An isoleucine on a strand of the flagellar basal body rod protein FlgB, from Planctomycetaceae, was the landmark of this site, with glutamates nearby and a helix alongside. The binder was a nanobody. Nobody measured binding here; all the structures and outcomes came from structure prediction.

Target: MLPFPSHIDQVSTLAQVAELRHRVISHNLANVNTPNYQRLDLAFEEDFLKAVRRGSDHRVVQPEIIEEEDFPVGLDGNNVDLDREVGQLQRNSLLFQTYSQILSAHLDSMRRAMQG

Starting nanobody: QVQLQESGGGLVQAGGSLRLSCAASGRTFLINVTGWFRQAPGKEREFVAAIRLSDGNTYDADSVKGRFAISRDNAKNTVYLQMNSLKPEDTAVYYCAATANRKPRSNSSVYFYWGQGTQVTVSS

The two are predicted to dock like this:
């Protein structure tokens, strides 16, 4: 496989983290009725994009799953908000689809160039 | 994705030692903590030990404290479980697992990547 240009590597990284974020959101949704469950969040995109924008080495930025603190809890000690999680799932799915389309277009362009 | 491959299991006499290895490949930037779980026949999966890859901070289950030591070699993307003073009750399938959580965790449900397991059998 040919090496990716830098911007394609960045999109590939974002797609990979979106796959992990999907798992994290799904875990929260699966535990919406679990007493004392603490919601998981995934920290990545803000720090990654800051590094890209500043020209810093964005490859040192790692995703991190954290337990959310300072949040309201329900009567069962669970802090999952179903509507918020569903909204985050929908947003994440759109982002992943967008990243996938960008990567597919690049691969198609590379395939055409090799045929020509 | 992240792929985890365990090795080092086998048959050993009580009082003996084994060293398990967990090699990670693929998108390893997605993992921050690697841990070991074990499951004996007919029992629930049980936490053994975990290590944060960035600084080596560890967390061990009370049942193995002082006998097992978890360590890492980040250059090889490998985590080790040194098992000493083995007892027949340590007999189980040992699973390597990984998570992006920043803290070593004993709750198996937050580990999103798992290896296939390696059998450890301790004879008396």
């Amino acid at each position: 496989m040919l090496p990716f240009p830098s911007h394609i590597d960045q999109v590939s990284t974002l797609a990979q983290v979106a796959e992990l974020r999907h798992r994290v959101i799904s875990h929260n949704l699966a535990n919406v009725n679990t007493p004392n469950y603490q919601r998981l969040d995934l920290a990545f995109e803000e720090d990654f994009l800051k590094a890209v924008r500043r020209g810093s080495d964005h490859r040192v930025v790692q995703p991190e799953i954290i337990e959310e603190e300072d949040f309201p809890v329900g009567l069962d000690g669970n802090n999952v908000d179903l509507d918020r999680e569903v909204g985050q799932l929908q947003r994440n799915s759109l982002l992943f689809q967008t990243y996938s389309q960008i990567l597919s277009a690049h691969l198609d362009s590379m395939r055409r160039a090799m045929q020509g | 994705q992240v792929q985890l491959q365990e090795s080092g299991g086998g048959l050993v006499q009580a009082g003996g030692s084994l060293r398990l290895s967990c090699a990670a490949s693929g998108r390893t930037f997605l993992i921050n903590v690697t841990g070991w779980f074990r499951q004996a026949p007919g029992k629930e999966r049980e936490f053994v030990a975990a290590i944060r890859l960035s600084d080596g901070n560890t967390y061990d289950a009370d049942s193995v404290k002082g006998r097992f030591a978890i360590s890492r070699d980040n250059a090889k993307n490998t985590v080790y479980l040194q098992m000493n003073s083995l007892k027949p009750e340590d007999t189980a399938v040992y699973y390597c697992a990984a998570t992006a959580n920043r803290k070593p965790r004993s709750n198996s449900s937050v580990y999103f990547y798992w290896g296939q397991g390696t059998q450890v059998t301790v004879s008396s």

Numbering is sequential along each chain, not an antibody scheme. At the start, the binder's CDR3 lay against that isoleucine, target I65, and reached the helix around target R23, while CDR1 sat near target Q16. Each mutant was built on the running best.

The first mutant changed R to K at position 105 and Y to S at position 113, both in CDR3. R105 had formed a salt bridge with target E67, and Y113 had rested against target R23. The predicted effect on binding was detrimental. No reliable pose emerged; lysine kept the charge, so the lost ring was a plausible but unisolated cause.

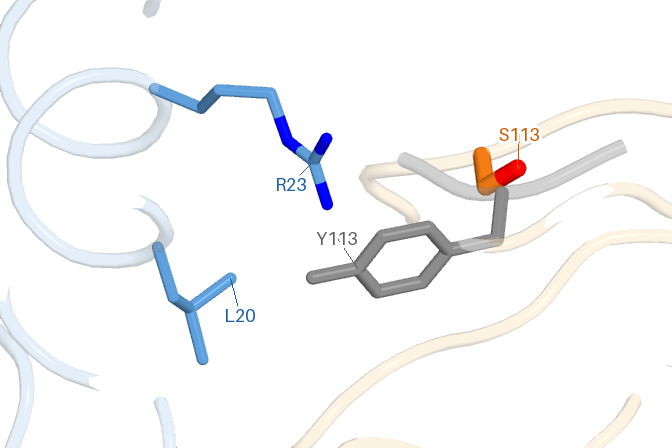
Y to S at position 113, with the old side chain gray, the new one orange, and target L20 and R23 blue. These views use one predicted model apiece and draw its polar contacts as dashes; the discussion ignores those that don't recur across predictions.

Next came F to Y at position 112 in CDR3. F112 had nestled among target L20, R23, V24, H27 and I65, with a backbone hydrogen bond to R23. This change was computed to be unfavorable for binding. The nanobody's placement became uncertain, perhaps because a hydroxyl was costly to bury in that largely nonpolar patch.

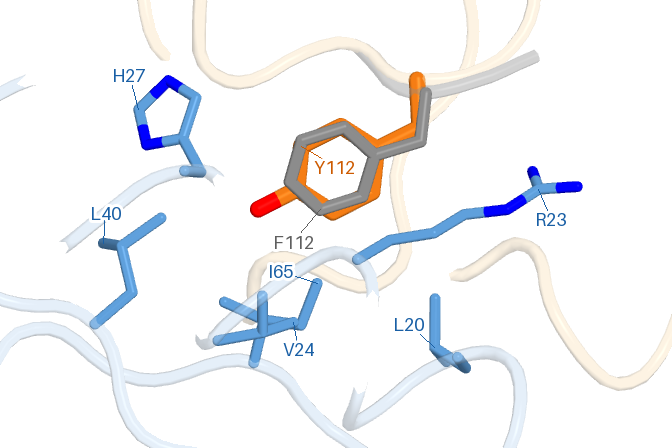
F to Y at position 112, among target L20, R23, V24, H27 and I65.

Another mutant changed A to S at position 100, where the CDR3 alanine had touched target I65 and shared a backbone-to-backbone hydrogen bond with it. Binding was expected to be weaker than the running best's. There was no dependable complex to inspect, but serine could make the same backbone bond, which pointed to its polar side chain.

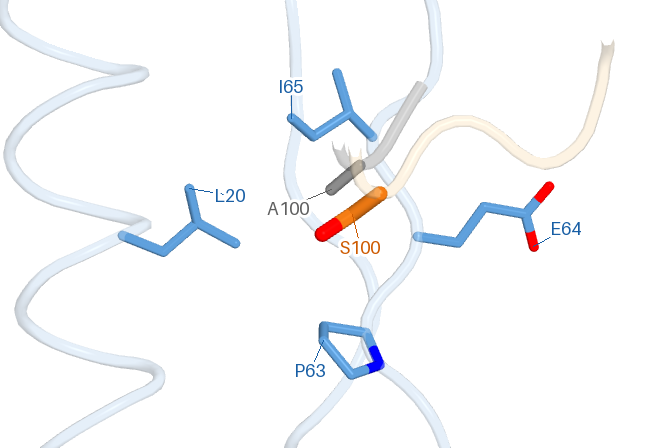
A to S at position 100, near target P63, E64 and I65.

F to E at position 29 was paired with Y to H at position 113. In CDR1, F29 had covered target T13, Q16, V17 and P63, while Y113 had leaned on target R23. With this pair, modelled binding weakened. The pose was unresolved; a charge against valine and proline seemed a poor match, though the histidine may have contributed.

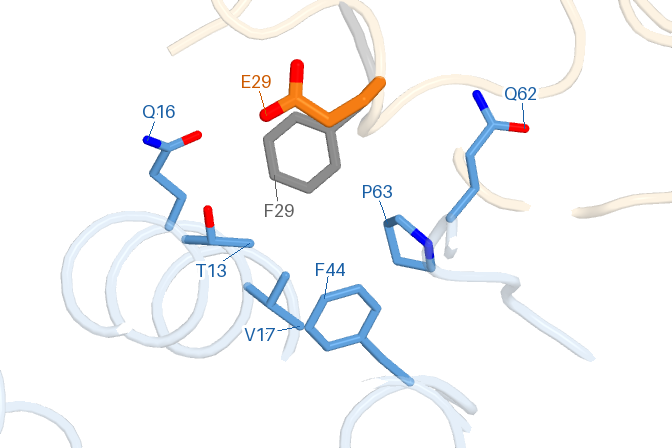
F to E at position 29, overlaid on the earlier pose near target T13, Q16, V17 and P63.

F to W at position 112 again altered the ring lying between the target's helix and I65. Predicted affinity was lower than the running best's. No clear pose formed. Since tyrosine had also lost, the pocket probably had little room beyond a phenyl ring.

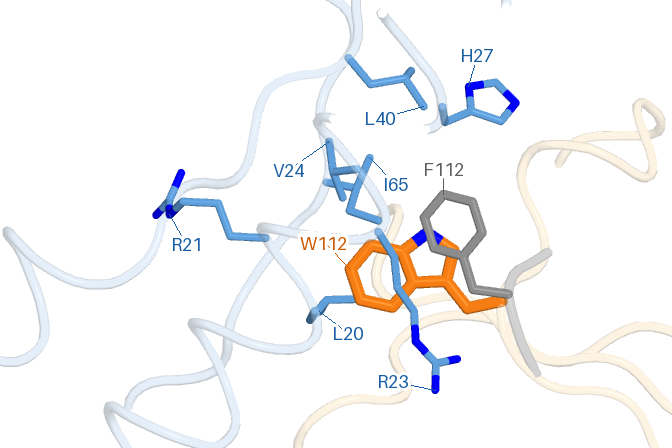
F to W at position 112, overlaid on the earlier pose among target L20, R23, V24, H27 and I65.

A CDR1 mutant combined R to F at position 27 with L to E at position 30. R27 had lain against target Q16, hydrogen bonded to it and made a salt bridge with target E19; L30 had grazed target Q16, V17, L20 and P63. The computed effect on binding was harmful. Without a trustworthy pose, the lost polar contacts could not be separated from the new charge near nonpolar residues.

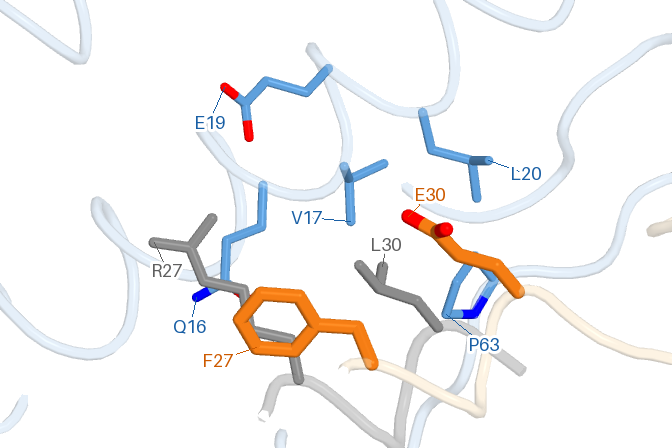
R to F at position 27 and L to E at position 30, near target Q16, V17, E19 and L20.

Then came A to F at position 100 with R to K at position 102. A100 had sat against target I65, and R102 had contacted target E64 through packing and a salt bridge. The pair was predicted to be unfavorable for binding. Its placement was unreliable, possibly because the ring crowded the backbone pairing, although the shorter lysine could also have mattered.

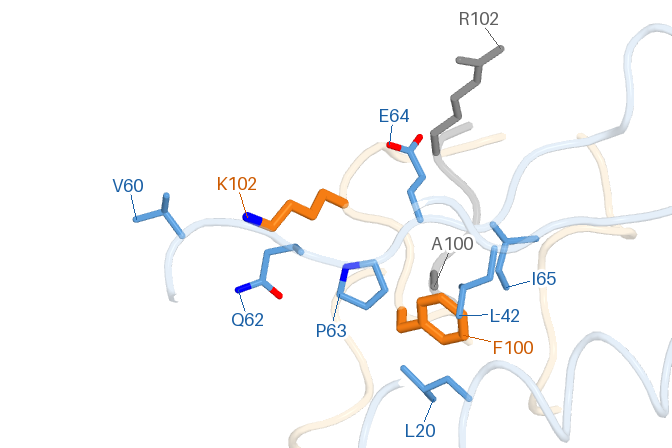
A to F at position 100 and R to K at position 102, near target P63, E64 and I65.

Y to S at position 113 was then made alone, replacing the ring beside target R23. Expected binding was weaker than the running best's. Again no firm pose emerged, suggesting that serine was too small to replace the ring's packing against arginine.

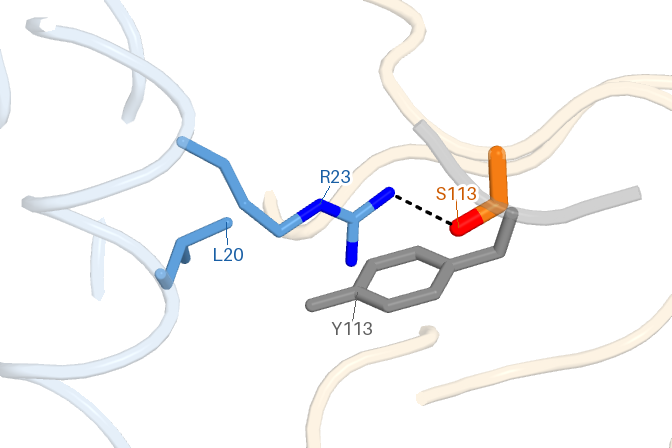
Y to S at position 113, beside target L20 and R23.

R to S at position 27 replaced the arginine that had engaged target Q16 and E19. With this change, predicted binding improved greatly, and the mutant became the running best. S27 kept a hydrogen bond to Q16 without the packing or salt bridge, and binder F112 gained contact with target L40. A short polar residue may have let the whole nanobody settle better.

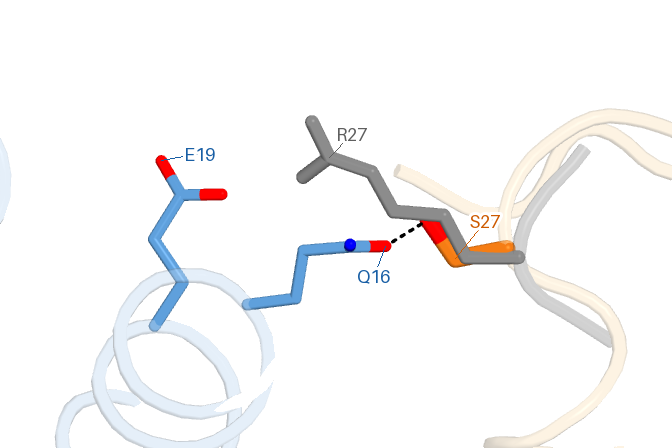
R to S at position 27, near target Q16 and E19.

On that background, F to M at position 29 joined N to T at position 32. F29 had covered target T13, Q16, V17 and P63, and N32 in CDR1 had hydrogen bonded to the P63 backbone. The modelled effect on binding was detrimental. M29 retained only Q16, and T32 touched target Q62 instead of bonding to P63. Binder S27 and L30 gained packing against Q16, and L30 against V17, apparently too little to compensate.

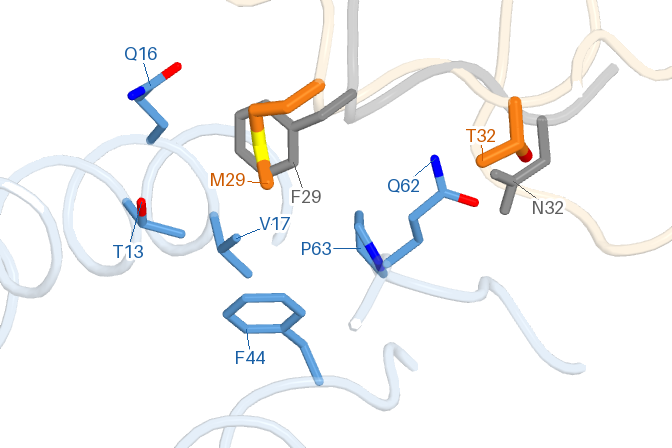
F to M at position 29 and N to T at position 32, near target Q16, V17, Q62 and P63.

The next mutant changed N to L at position 101 and S to G at position 109, both in CDR3. N101 had lain against target I65, while S109, originally hydrogen bonded to target H27, by now only brushed it. This pair was computed to favor binding and became the running best. L101 kept the I65 contact, G109 made a backbone hydrogen bond to H27, and binder F29 gained one to target Q62. Leucine may have suited isoleucine better, or glycine may have eased the loop's turn.

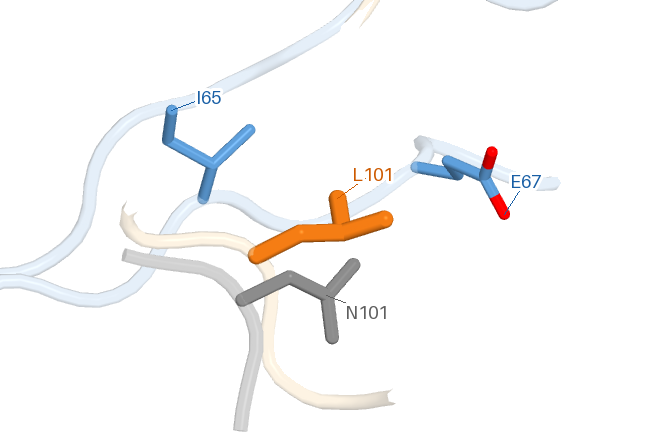
N to L at position 101, near target I65 and E67.

V to I at position 110 enlarged a CDR3 residue that had skimmed target H27 and L40. Binding was expected to be on par with the running best's, and valine stayed. Isoleucine touched the same residues just as lightly, so its extra carbon seemed to add little.

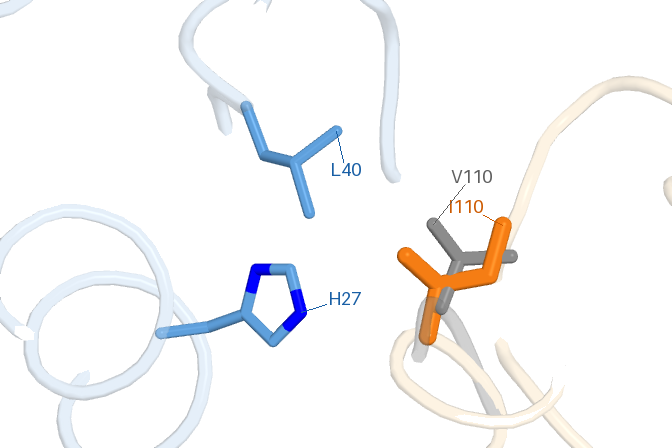
V to I at position 110, near target H27 and L40.

T to F at position 99 came with L to Y at position 101. In CDR3, T99 had grazed target I65 and L101 had pressed against it. With both changes, predicted binding weakened sharply. No credible pose remained; the aromatic rings may have overcrowded the strand, but neither was tested alone.

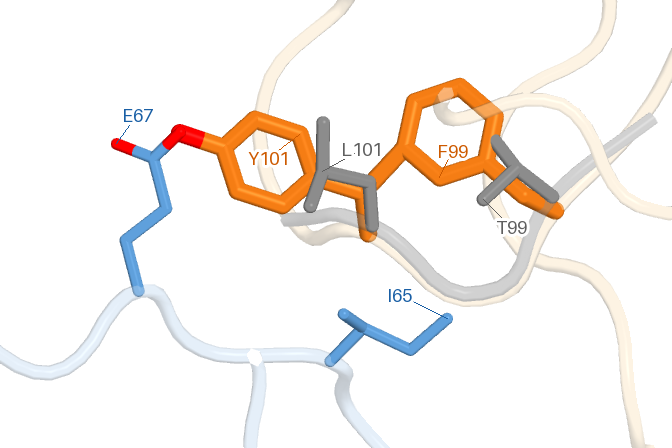
T to F at position 99 and L to Y at position 101, near target I65 and E67.

Another mutant combined S to Q at position 27 with F to S at position 112. S27 had hydrogen bonded to target Q16, and F112 had filled the pocket of target L20, R23, V24, H27, L40 and I65. Computed affinity was far lower than the running best's. The pose was uncertain. Emptying the pocket seemed the likelier cause, though lengthening residue 27 could have added to it.

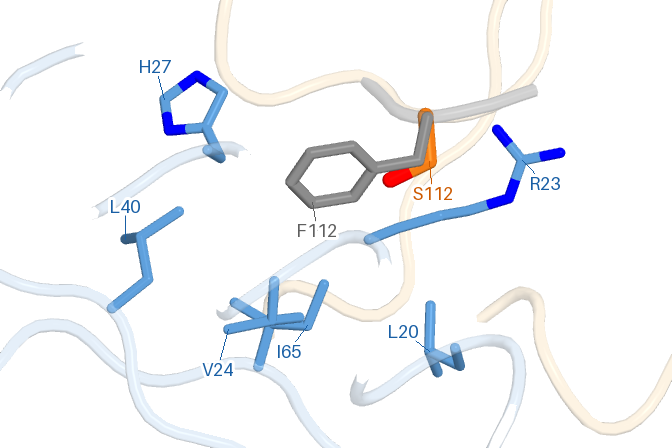
F to S at position 112, among target L20, R23, V24, H27, L40 and I65.

Y to F at position 113 removed the hydroxyl from a ring that by then touched target L20 and R23. The predicted effect on binding was neutral, and tyrosine stayed. Phenylalanine kept both contacts, which, alongside the serine result, suggested that the ring did the work.

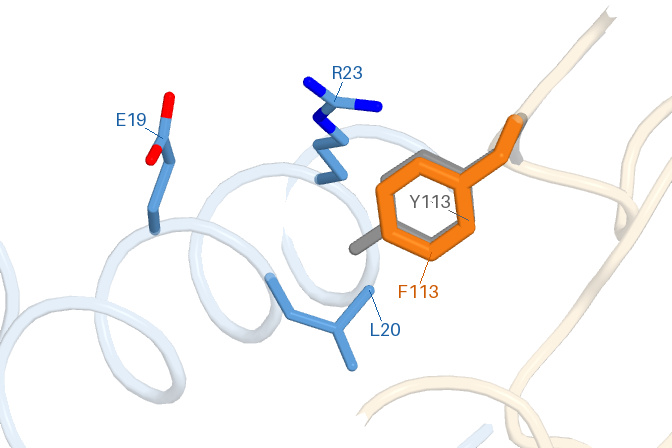
Y to F at position 113, near target E19, L20 and R23.

L to M at position 101 was paired with N to E at position 107 in CDR3. L101 had contacted target I65, whereas N107 had no consistent partner on the target. The pair was modelled as favorable for binding and was kept. M101 reached target L40 as well as I65, E107 made no lasting target contact, and binder Y113 lost its packing against target L20. Methionine's flexible reach was a plausible reason; any contribution from E107 went unexplained by the contacts.

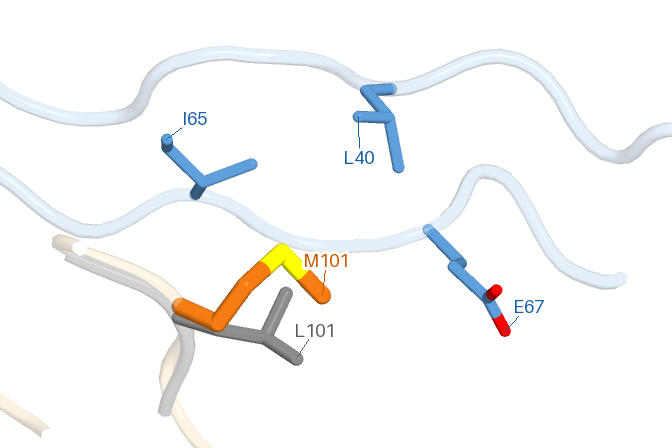
L to M at position 101, near target L40, I65 and E67.

That mutant was the overall best, carrying S27, M101, E107 and G109. Its interface was confidently modelled, and its predicted binding was far better than the starting nanobody's.

Final nanobody: QVQLQESGGGLVQAGGSLRLSCAASGSTFLINVTGWFRQAPGKEREFVAAIRLSDGNTYDADSVKGRFAISRDNAKNTVYLQMNSLKPEDTAVYYCAATAMRKPRSESGVYFYWGQGTQVTVSS

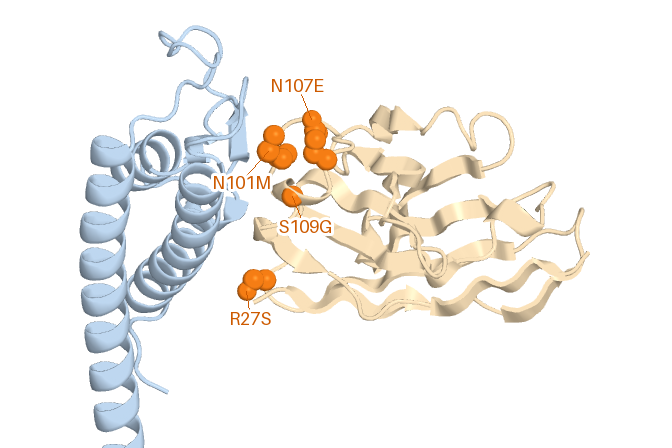
The final complex, with the target pale blue, the binder pale orange, and side chains that differ from the start as orange spheres.

For this target, the predictions favored phenylalanine at binder position 112, between the helix and target I65, and an aromatic ring at 113 against target R23. Along the strand, they favored alanine at 100 with its backbone pairing and, on evidence from paired changes, a flexible nonpolar residue at 101 and glycine at 109 near target H27. Binder R102 and R105 supplied salt bridges to target E64 and E67, though neither was tested alone. In CDR1, the preferred arrangement was a short hydrogen-bonding residue at 27, with F29 over target V17 and P63 and binder N32 bonded to the P63 backbone. The predictions disfavored larger rings at 112 and serine at 100 or 113, and, less certainly, bulky aromatics at 99 to 101 or negative charges at 29 and 30.